Changing a nanobody at its interface with an N-acetyltransferase

The target is an N-acetyltransferase domain-containing protein from Mycobacteriales.

Target sequence: MITILDGTDFRHRDFRELLRLAGDFDDDALDRVIATELPGMSVLGHRTDGTLTGAAAFEPDSGSLEYIAVASAAQGRGTGTALVRAVREQLPGRDVSARTDDDAVDFYRRLGFTVTAAPEDPRWPGRRRYHCVLPGTARL

Starting nanobody, numbered sequentially along the chain: DVQLQESGGGLVQAGGSLRLSCAASGSITSMHSVGWWRQAPGKEREFVARIRIMGNEALADSVKGRFTISIDSAENTLALQMNRLKPEDTAVYYCFAISKSAYWGQGTQVTVSS

Computed backbone of the complex, before any changes:
Amino acid sequence: MITILDGTDFRHRDFRELLRLAGDFDDDALDRVIATELPGMSVLGHRTDGTLTGAAAFEPDSGSLEYIAVASAAQGRGTGTALVRAVREQLPGRDVSARTDDDAVDFYRRLGFTVTAAPEDPRWPGRRRYHCVLPGTARL
Amino acid sequence: DVQLQESGGGLVQAGGSLRLSCAASGSITSMHSVGWWRQAPGKEREFVARIRIMGNEALADSVKGRFTISIDSAENTLALQMNRLKPEDTAVYYCFAISKSAYWGQGTQVTVSS
């Protein structure tokens, strides 16, 4: 059900469509994200009956969850929770963190993250940001 | 469309420093990520550094500890501070930005002499 994905998987359409959901990327932008961001991350895939239904990408050193996406047909079936549990298992005893905005913050709240407003960053005035933390001690 | 223009390249002795700048026609802080690639003669383009606007910075292993990437949101520019330069850092350096689409500039030459 949950597996580790690699460069072979990143070329498949089902993974690319999940990554597209995370950022509304066109194909050129997807290629750039795959080439410049994913090599420094661990990427987990959730499969149902052989179909890739969700993915999560995180940085193992920091515990930062950088991407999480669930296919529309798989939403409401616990796929997001399963992915977060799998990420947490890769980071034993450690917090899982994410940064997000108004558009995605409720997704993290529903997955059990503690959400706090981040201070306004002087480099990005007027844009609300949130720091989301799933404590290493939290029960799932 | 976002237009990107690099500046600050040039010739420098090994051990020296340069600061590259990238001016953008669109808001840098509205991007998904921004960064720098380089291409040495006869080689493929190589990732150098990037900032994910909603996330963390990353630098290639070959430049960690020597290069720093930053954004000046007031000037709407991306910078690459390059310290302790080596001859192998010689390349054309390209600024890039990713949003729905990917953009990059025309490049600026950096030459490090031994």

Every structure here is a computed model, so read each effect on binding as a prediction, not a measurement.

Q: In the binder's CDR2, M54 rests against target D101, R127 and R129, while N56 grazes target E59, S64, E66 and R99. What does M54V/N56R do?

A: It is predicted to destabilize the complex, so the starting design remains the running best. The variant has no reliable pose, and neither change can be singled out.

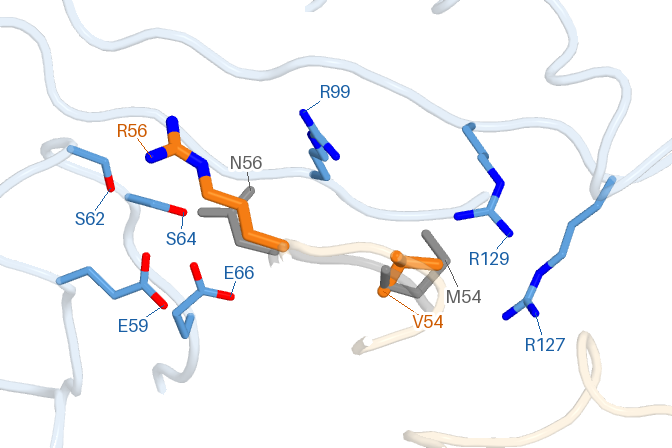
M54V/N56R overlaid on the earlier pose near target E59, E66, R99, R127 and R129, with old side chains gray, new ones orange and target residues blue. Each close-up shows one of several predicted models, with close polar atoms joined by dashes; the description keeps to bonds found in a majority of the models.

Q: Binder T29, in CDR1, lies against target W124. What follows from T29V?

A: The change is predicted to stabilize the complex and joins the running best. V29 only brushes target P122, but CDR2 rearranges: binder M54 gains target D121, and binder N56 hydrogen-bonds to target S62. The benefit may be indirect.

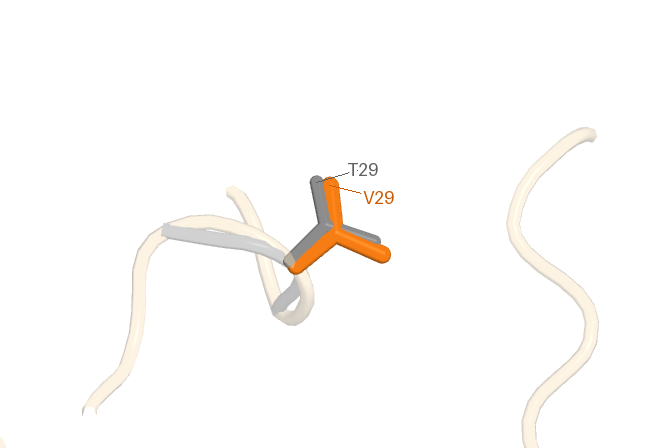
T29V, with the old binder overlaid on the new pose.

Q: Binder H32, in CDR1, packs against target F25 and Y67 and hydrogen-bonds to E37 and Y67. Binder M54 now touches target R99 and D121. How does H32Y/M54N fare?

A: The pair is predicted to destabilize the complex and is dropped. Y32 trades histidine's partners for target R123 and a hydrogen bond to E66, while N54 scarcely reaches target R99. Either loss could be responsible.

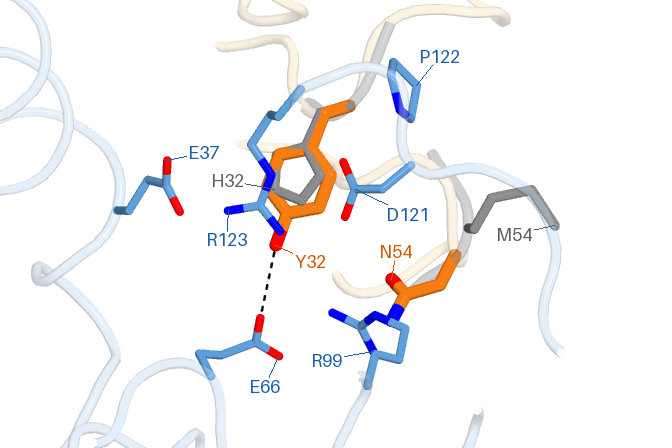
H32Y/M54N among target E37, E66, R99, D121 and R123, with the old binder overlaid on the new pose.

Q: Binder S99, in CDR3, lightly touches target F25 and A29. What about S99D?

A: Strong destabilization is predicted, and serine stays. No dependable pose emerges, but the new negative charge may be unwelcome near target D24, D26 and D28.

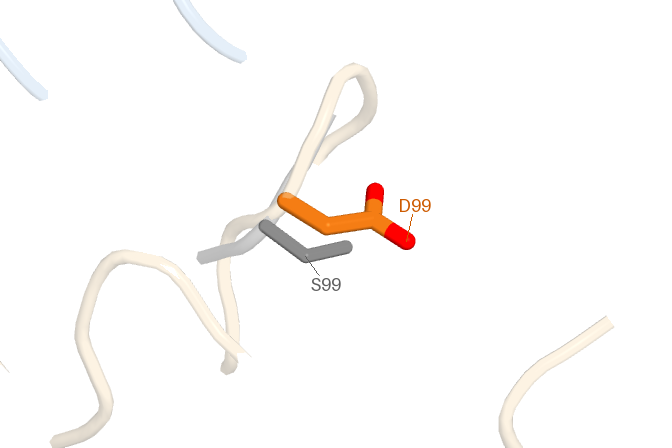
The binder's S99D change in close-up.

Q: Binder M31, in CDR1, has no consistent contact with the target. Does M31F matter?

A: It is predicted to stabilize the complex and is carried forward. F31 just grazes target R123. In the binder's framework, W37 gains target R32, and R45 moves away from that same arginine. Relief of this like-charge pairing may help, though the ring's own contact explains little.

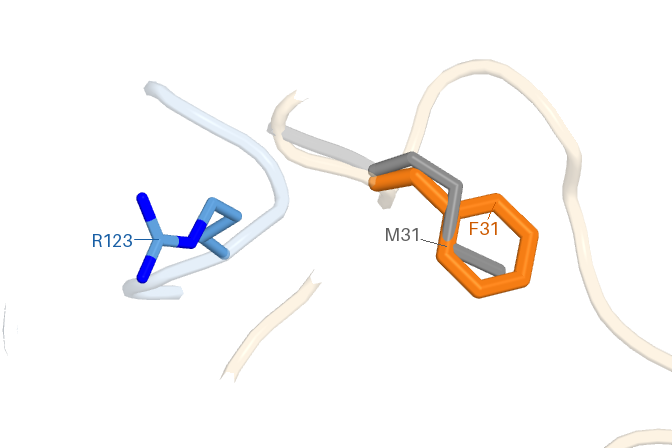
M31F beside target R123.

Q: Binder S33, in CDR1, now brushes target E37, and binder S101, in CDR3, hydrogen-bonds to target D26. What happens with S33N/S101Y?

A: The complex is predicted to be greatly destabilized, so both serines remain. Larger side chains might crowd either site, but the variant yields no trustworthy pose to check.

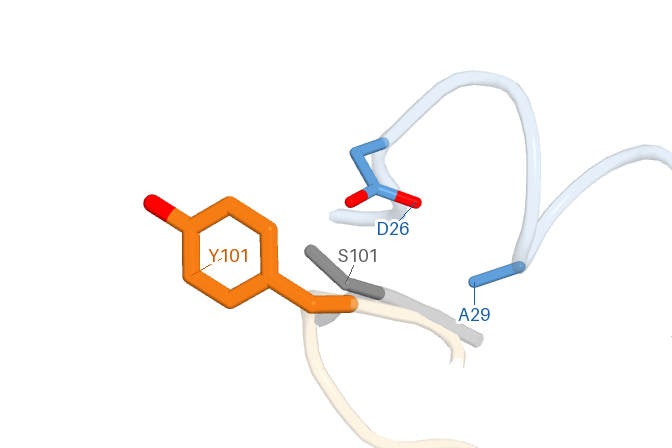
S101Y near target D26 and A29.

Q: Binder M54 now packs against target R99 and P122, with a backbone hydrogen bond to R99. Binder A102, in CDR3, touches target D28. What does M54N/A102E bring?

A: It is predicted to destabilize the complex sharply and is set aside. N54 exchanges methionine's contacts for a hydrogen bond to target E66. E102 forms a salt bridge with target R32 but also presses against the like-charged D28. Lost packing, repulsion or both may outweigh the new bonds.

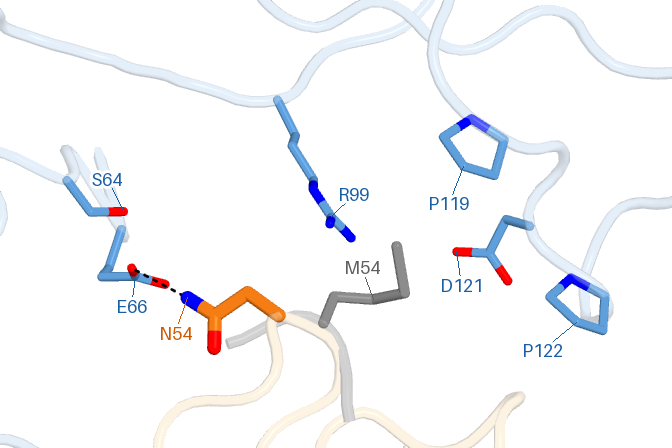
M54N near target E66, R99, D121 and P122.

Q: Binder I98, in CDR3, nestles against target F25, A29 and R32. How does its isomer do, in I98L?

A: Leucine is predicted to destabilize the complex, so isoleucine stays. L98 keeps those partners and adds target V33, while binder H32 loses target R123. Isoleucine's branching may fit better, since a longer list of contacts need not mean better packing.

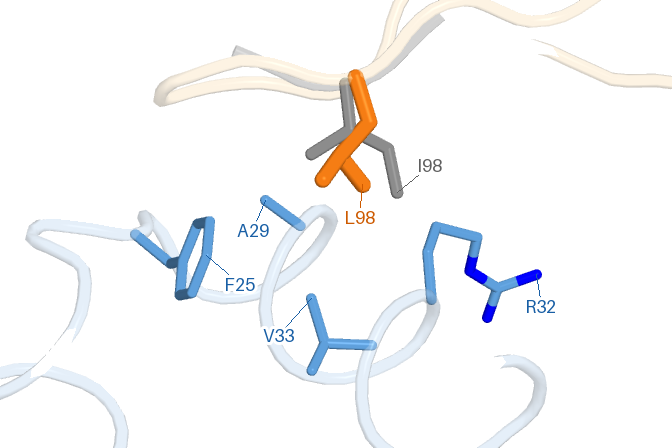
I98L among target F25, A29, R32 and V33.

Q: Binder H32 lies among target F25, E37, Y67 and R123, hydrogen-bonding to E37 and Y67, and binder A102 touches target D28. What comes of H32A/A102Y?

A: This variant is predicted to destabilize the complex severely and is discarded. It finds no convincing pose. Alanine cannot make histidine's side-chain hydrogen bonds, but the bulky tyrosine may contribute too.

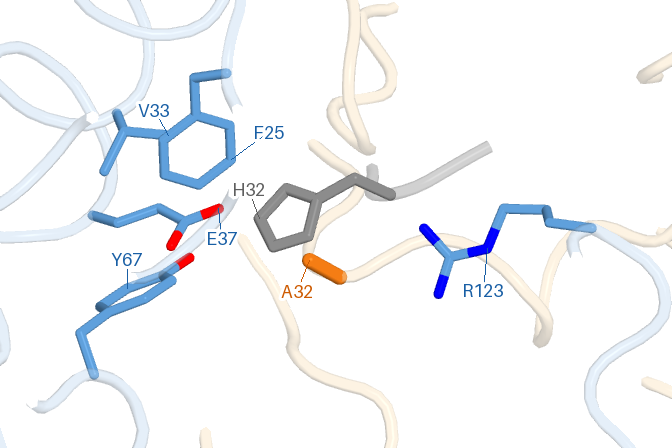
H32A with target F25, V33, E37, Y67 and R123.

Q: Binder S33 sits just within reach of target E37. What is the effect of S33D?

A: A large destabilization is predicted, leaving the running best unchanged. The pose is uncertain, though placing aspartate beside glutamate plausibly causes repulsion. Since the S33N variant also suffered, size may matter as well.

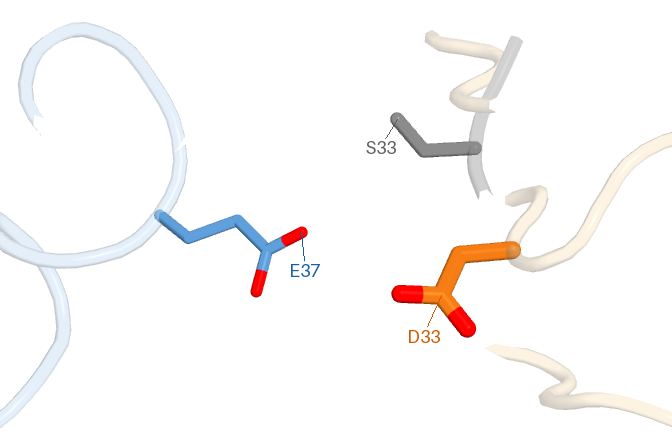
S33D beside target E37.

Q: Binder R52, in CDR2, packs against target E37 and E66 and forms salt bridges with them and with E59. What does R52Y do?

A: It is predicted to destabilize the complex greatly, and arginine is retained. No reliable pose results, probably because a neutral ring cannot balance this cluster of negative charges.

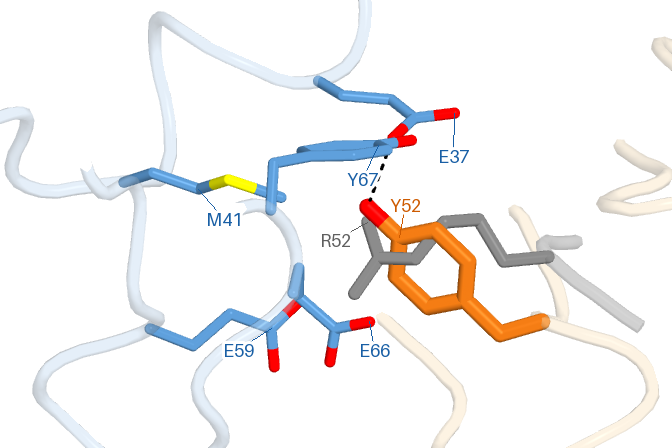
R52Y facing target E37, M41, E59, E66 and Y67.

Q: Binder G55, in CDR2, makes no lasting target contact. How about G55T?

A: Threonine is predicted to destabilize the complex and is not kept. T55 skims target E66. Binder V29 and S30 gain contact with target P122, but binder M54 loses its backbone hydrogen bond to target R99, and binder H32 loses target R123. Glycine may permit a loop shape that threonine resists.

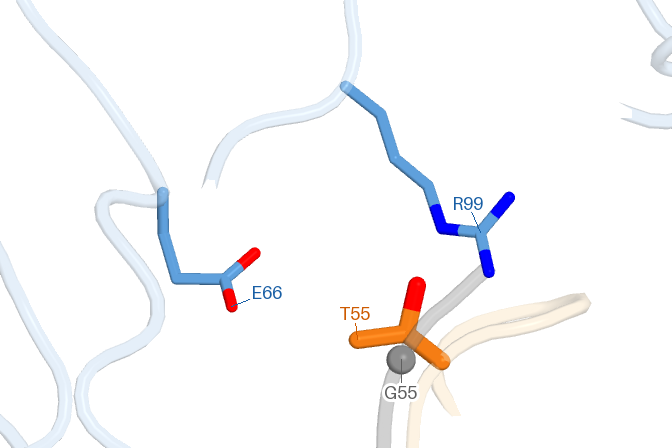
G55T near target E66 and R99.

Q: Return to binder R52 and its salt bridges with target E37, E59 and E66. What happens with R52H?

A: The prediction is a strongly destabilized complex, so arginine stays. This variant also lacks a credible pose. Histidine is shorter and mostly uncharged at neutral pH, which suggests that the site needs positive charge with reach.

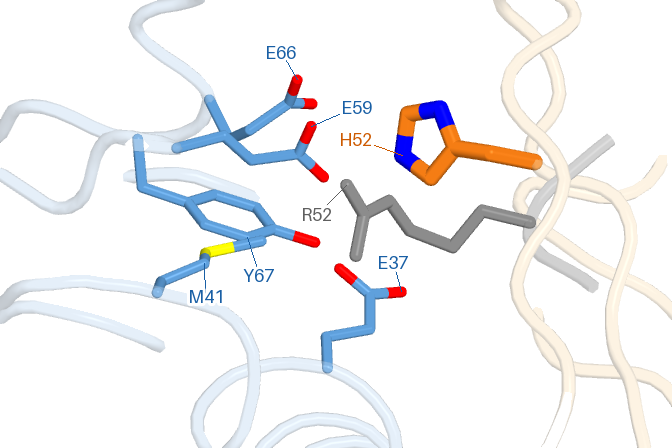
R52H facing target E37, M41, E59, E66 and Y67.

Q: Binder S101 hydrogen-bonds to target D26. What follows from S101D?

A: The change is predicted to destabilize the complex and is dropped. The hydrogen bond gives way to a like-charge encounter with target D26. Binder K100 gains a salt bridge to that aspartate, apparently too little to compensate.

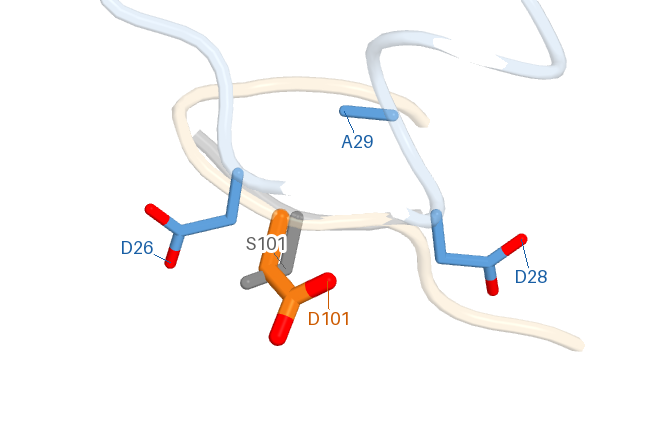
S101D near target D26, D28 and A29.

Q: Binder H32 still touches target F25 and R123 and hydrogen-bonds to E37 and Y67. What does H32Y do by itself?

A: Alone, it is predicted to destabilize the complex heavily, and histidine remains. Y32 hydrogen-bonds to target E66 and R123 instead, and the pose moves. Binder W37 loses target R32, while binder F47 and R50 lose target T36. Together with the H32A variant, this suggests that histidine's size and bonding geometry help position the nanobody.

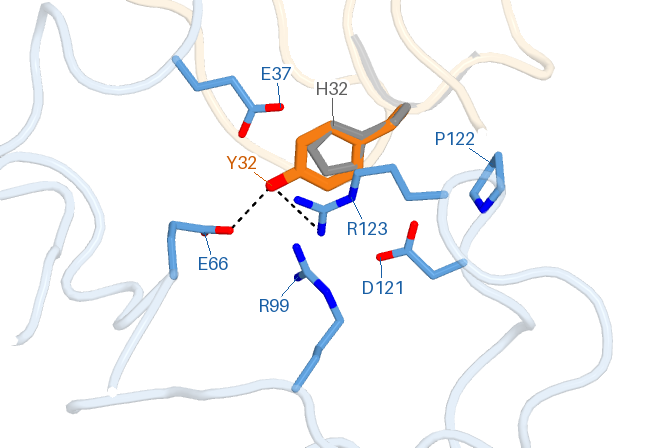
H32Y among target E37, E66, R99 and R123, with the old binder overlaid on the new pose.

Q: Binder M54 rests on target R99 and P122, its backbone bonded to R99, and binder A102 meets target D28. How does M54F/A102V fare?

A: The pair is predicted to stabilize the complex and becomes the running best. F54 preserves methionine's contacts and adds target D121, while V102 extends from target D28 to A29 and R32. Both plausibly add nonpolar packing, but neither is tested alone, so the credit cannot be divided.

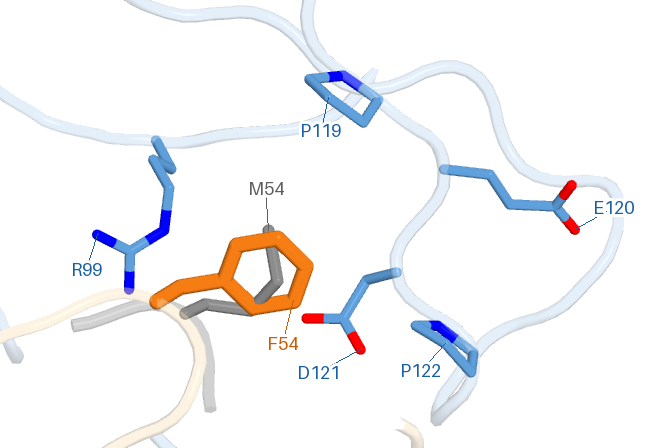
M54F near target R99, D121 and P122.

The best design overall carries T29V/M31F/M54F/A102V. Its complex is predicted to be far more stable than the starting one, with moderate confidence in the modelled interface.

Final sequence: DVQLQESGGGLVQAGGSLRLSCAASGSIVSFHSVGWWRQAPGKEREFVARIRIFGNEALADSVKGRFTISIDSAENTLALQMNRLKPEDTAVYYCFAISKSVYWGQGTQVTVSS

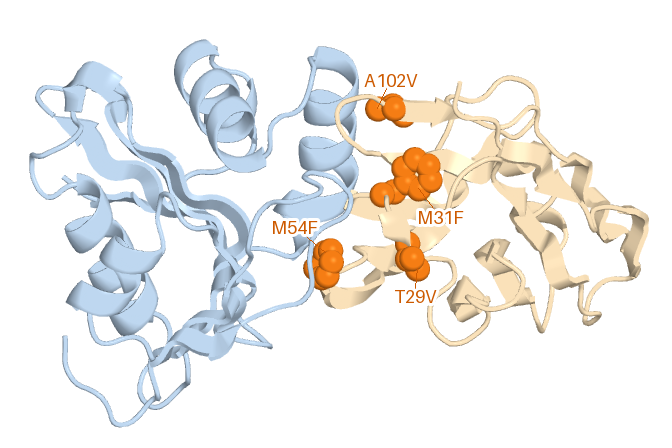
The whole final complex, with the target pale blue, the binder pale orange and the changed side chains as orange spheres.

The predictions favor a binder that meets this target's acidic surface with positive charge and well-placed hydrogen bonds. Binder position 52 calls for arginine, facing target E37, E59 and E66. Binder position 32 favors histidine, bonded to target E37 and Y67. Serine suits binder positions 33, 99 and 101, the last bonding to target D26, and glycine suits position 55.

Around these polar contacts, the models favor nonpolar packing: binder I98 against target F25 and R32, with framework W37, F47 and W104 covering the target helix around R32 and T36. Binder F54 against target R99, D121 and P122 and binder V102 against target D28, A29 and R32 are favored as a pair. Binder V29 and F31 are also preferred, despite little direct contact.

The predictions argue against aspartate at binder positions 33, 99 and 101, against removing the positive charge at 52, and against giving up the hydrogen bonds of binder H32 for new ones elsewhere.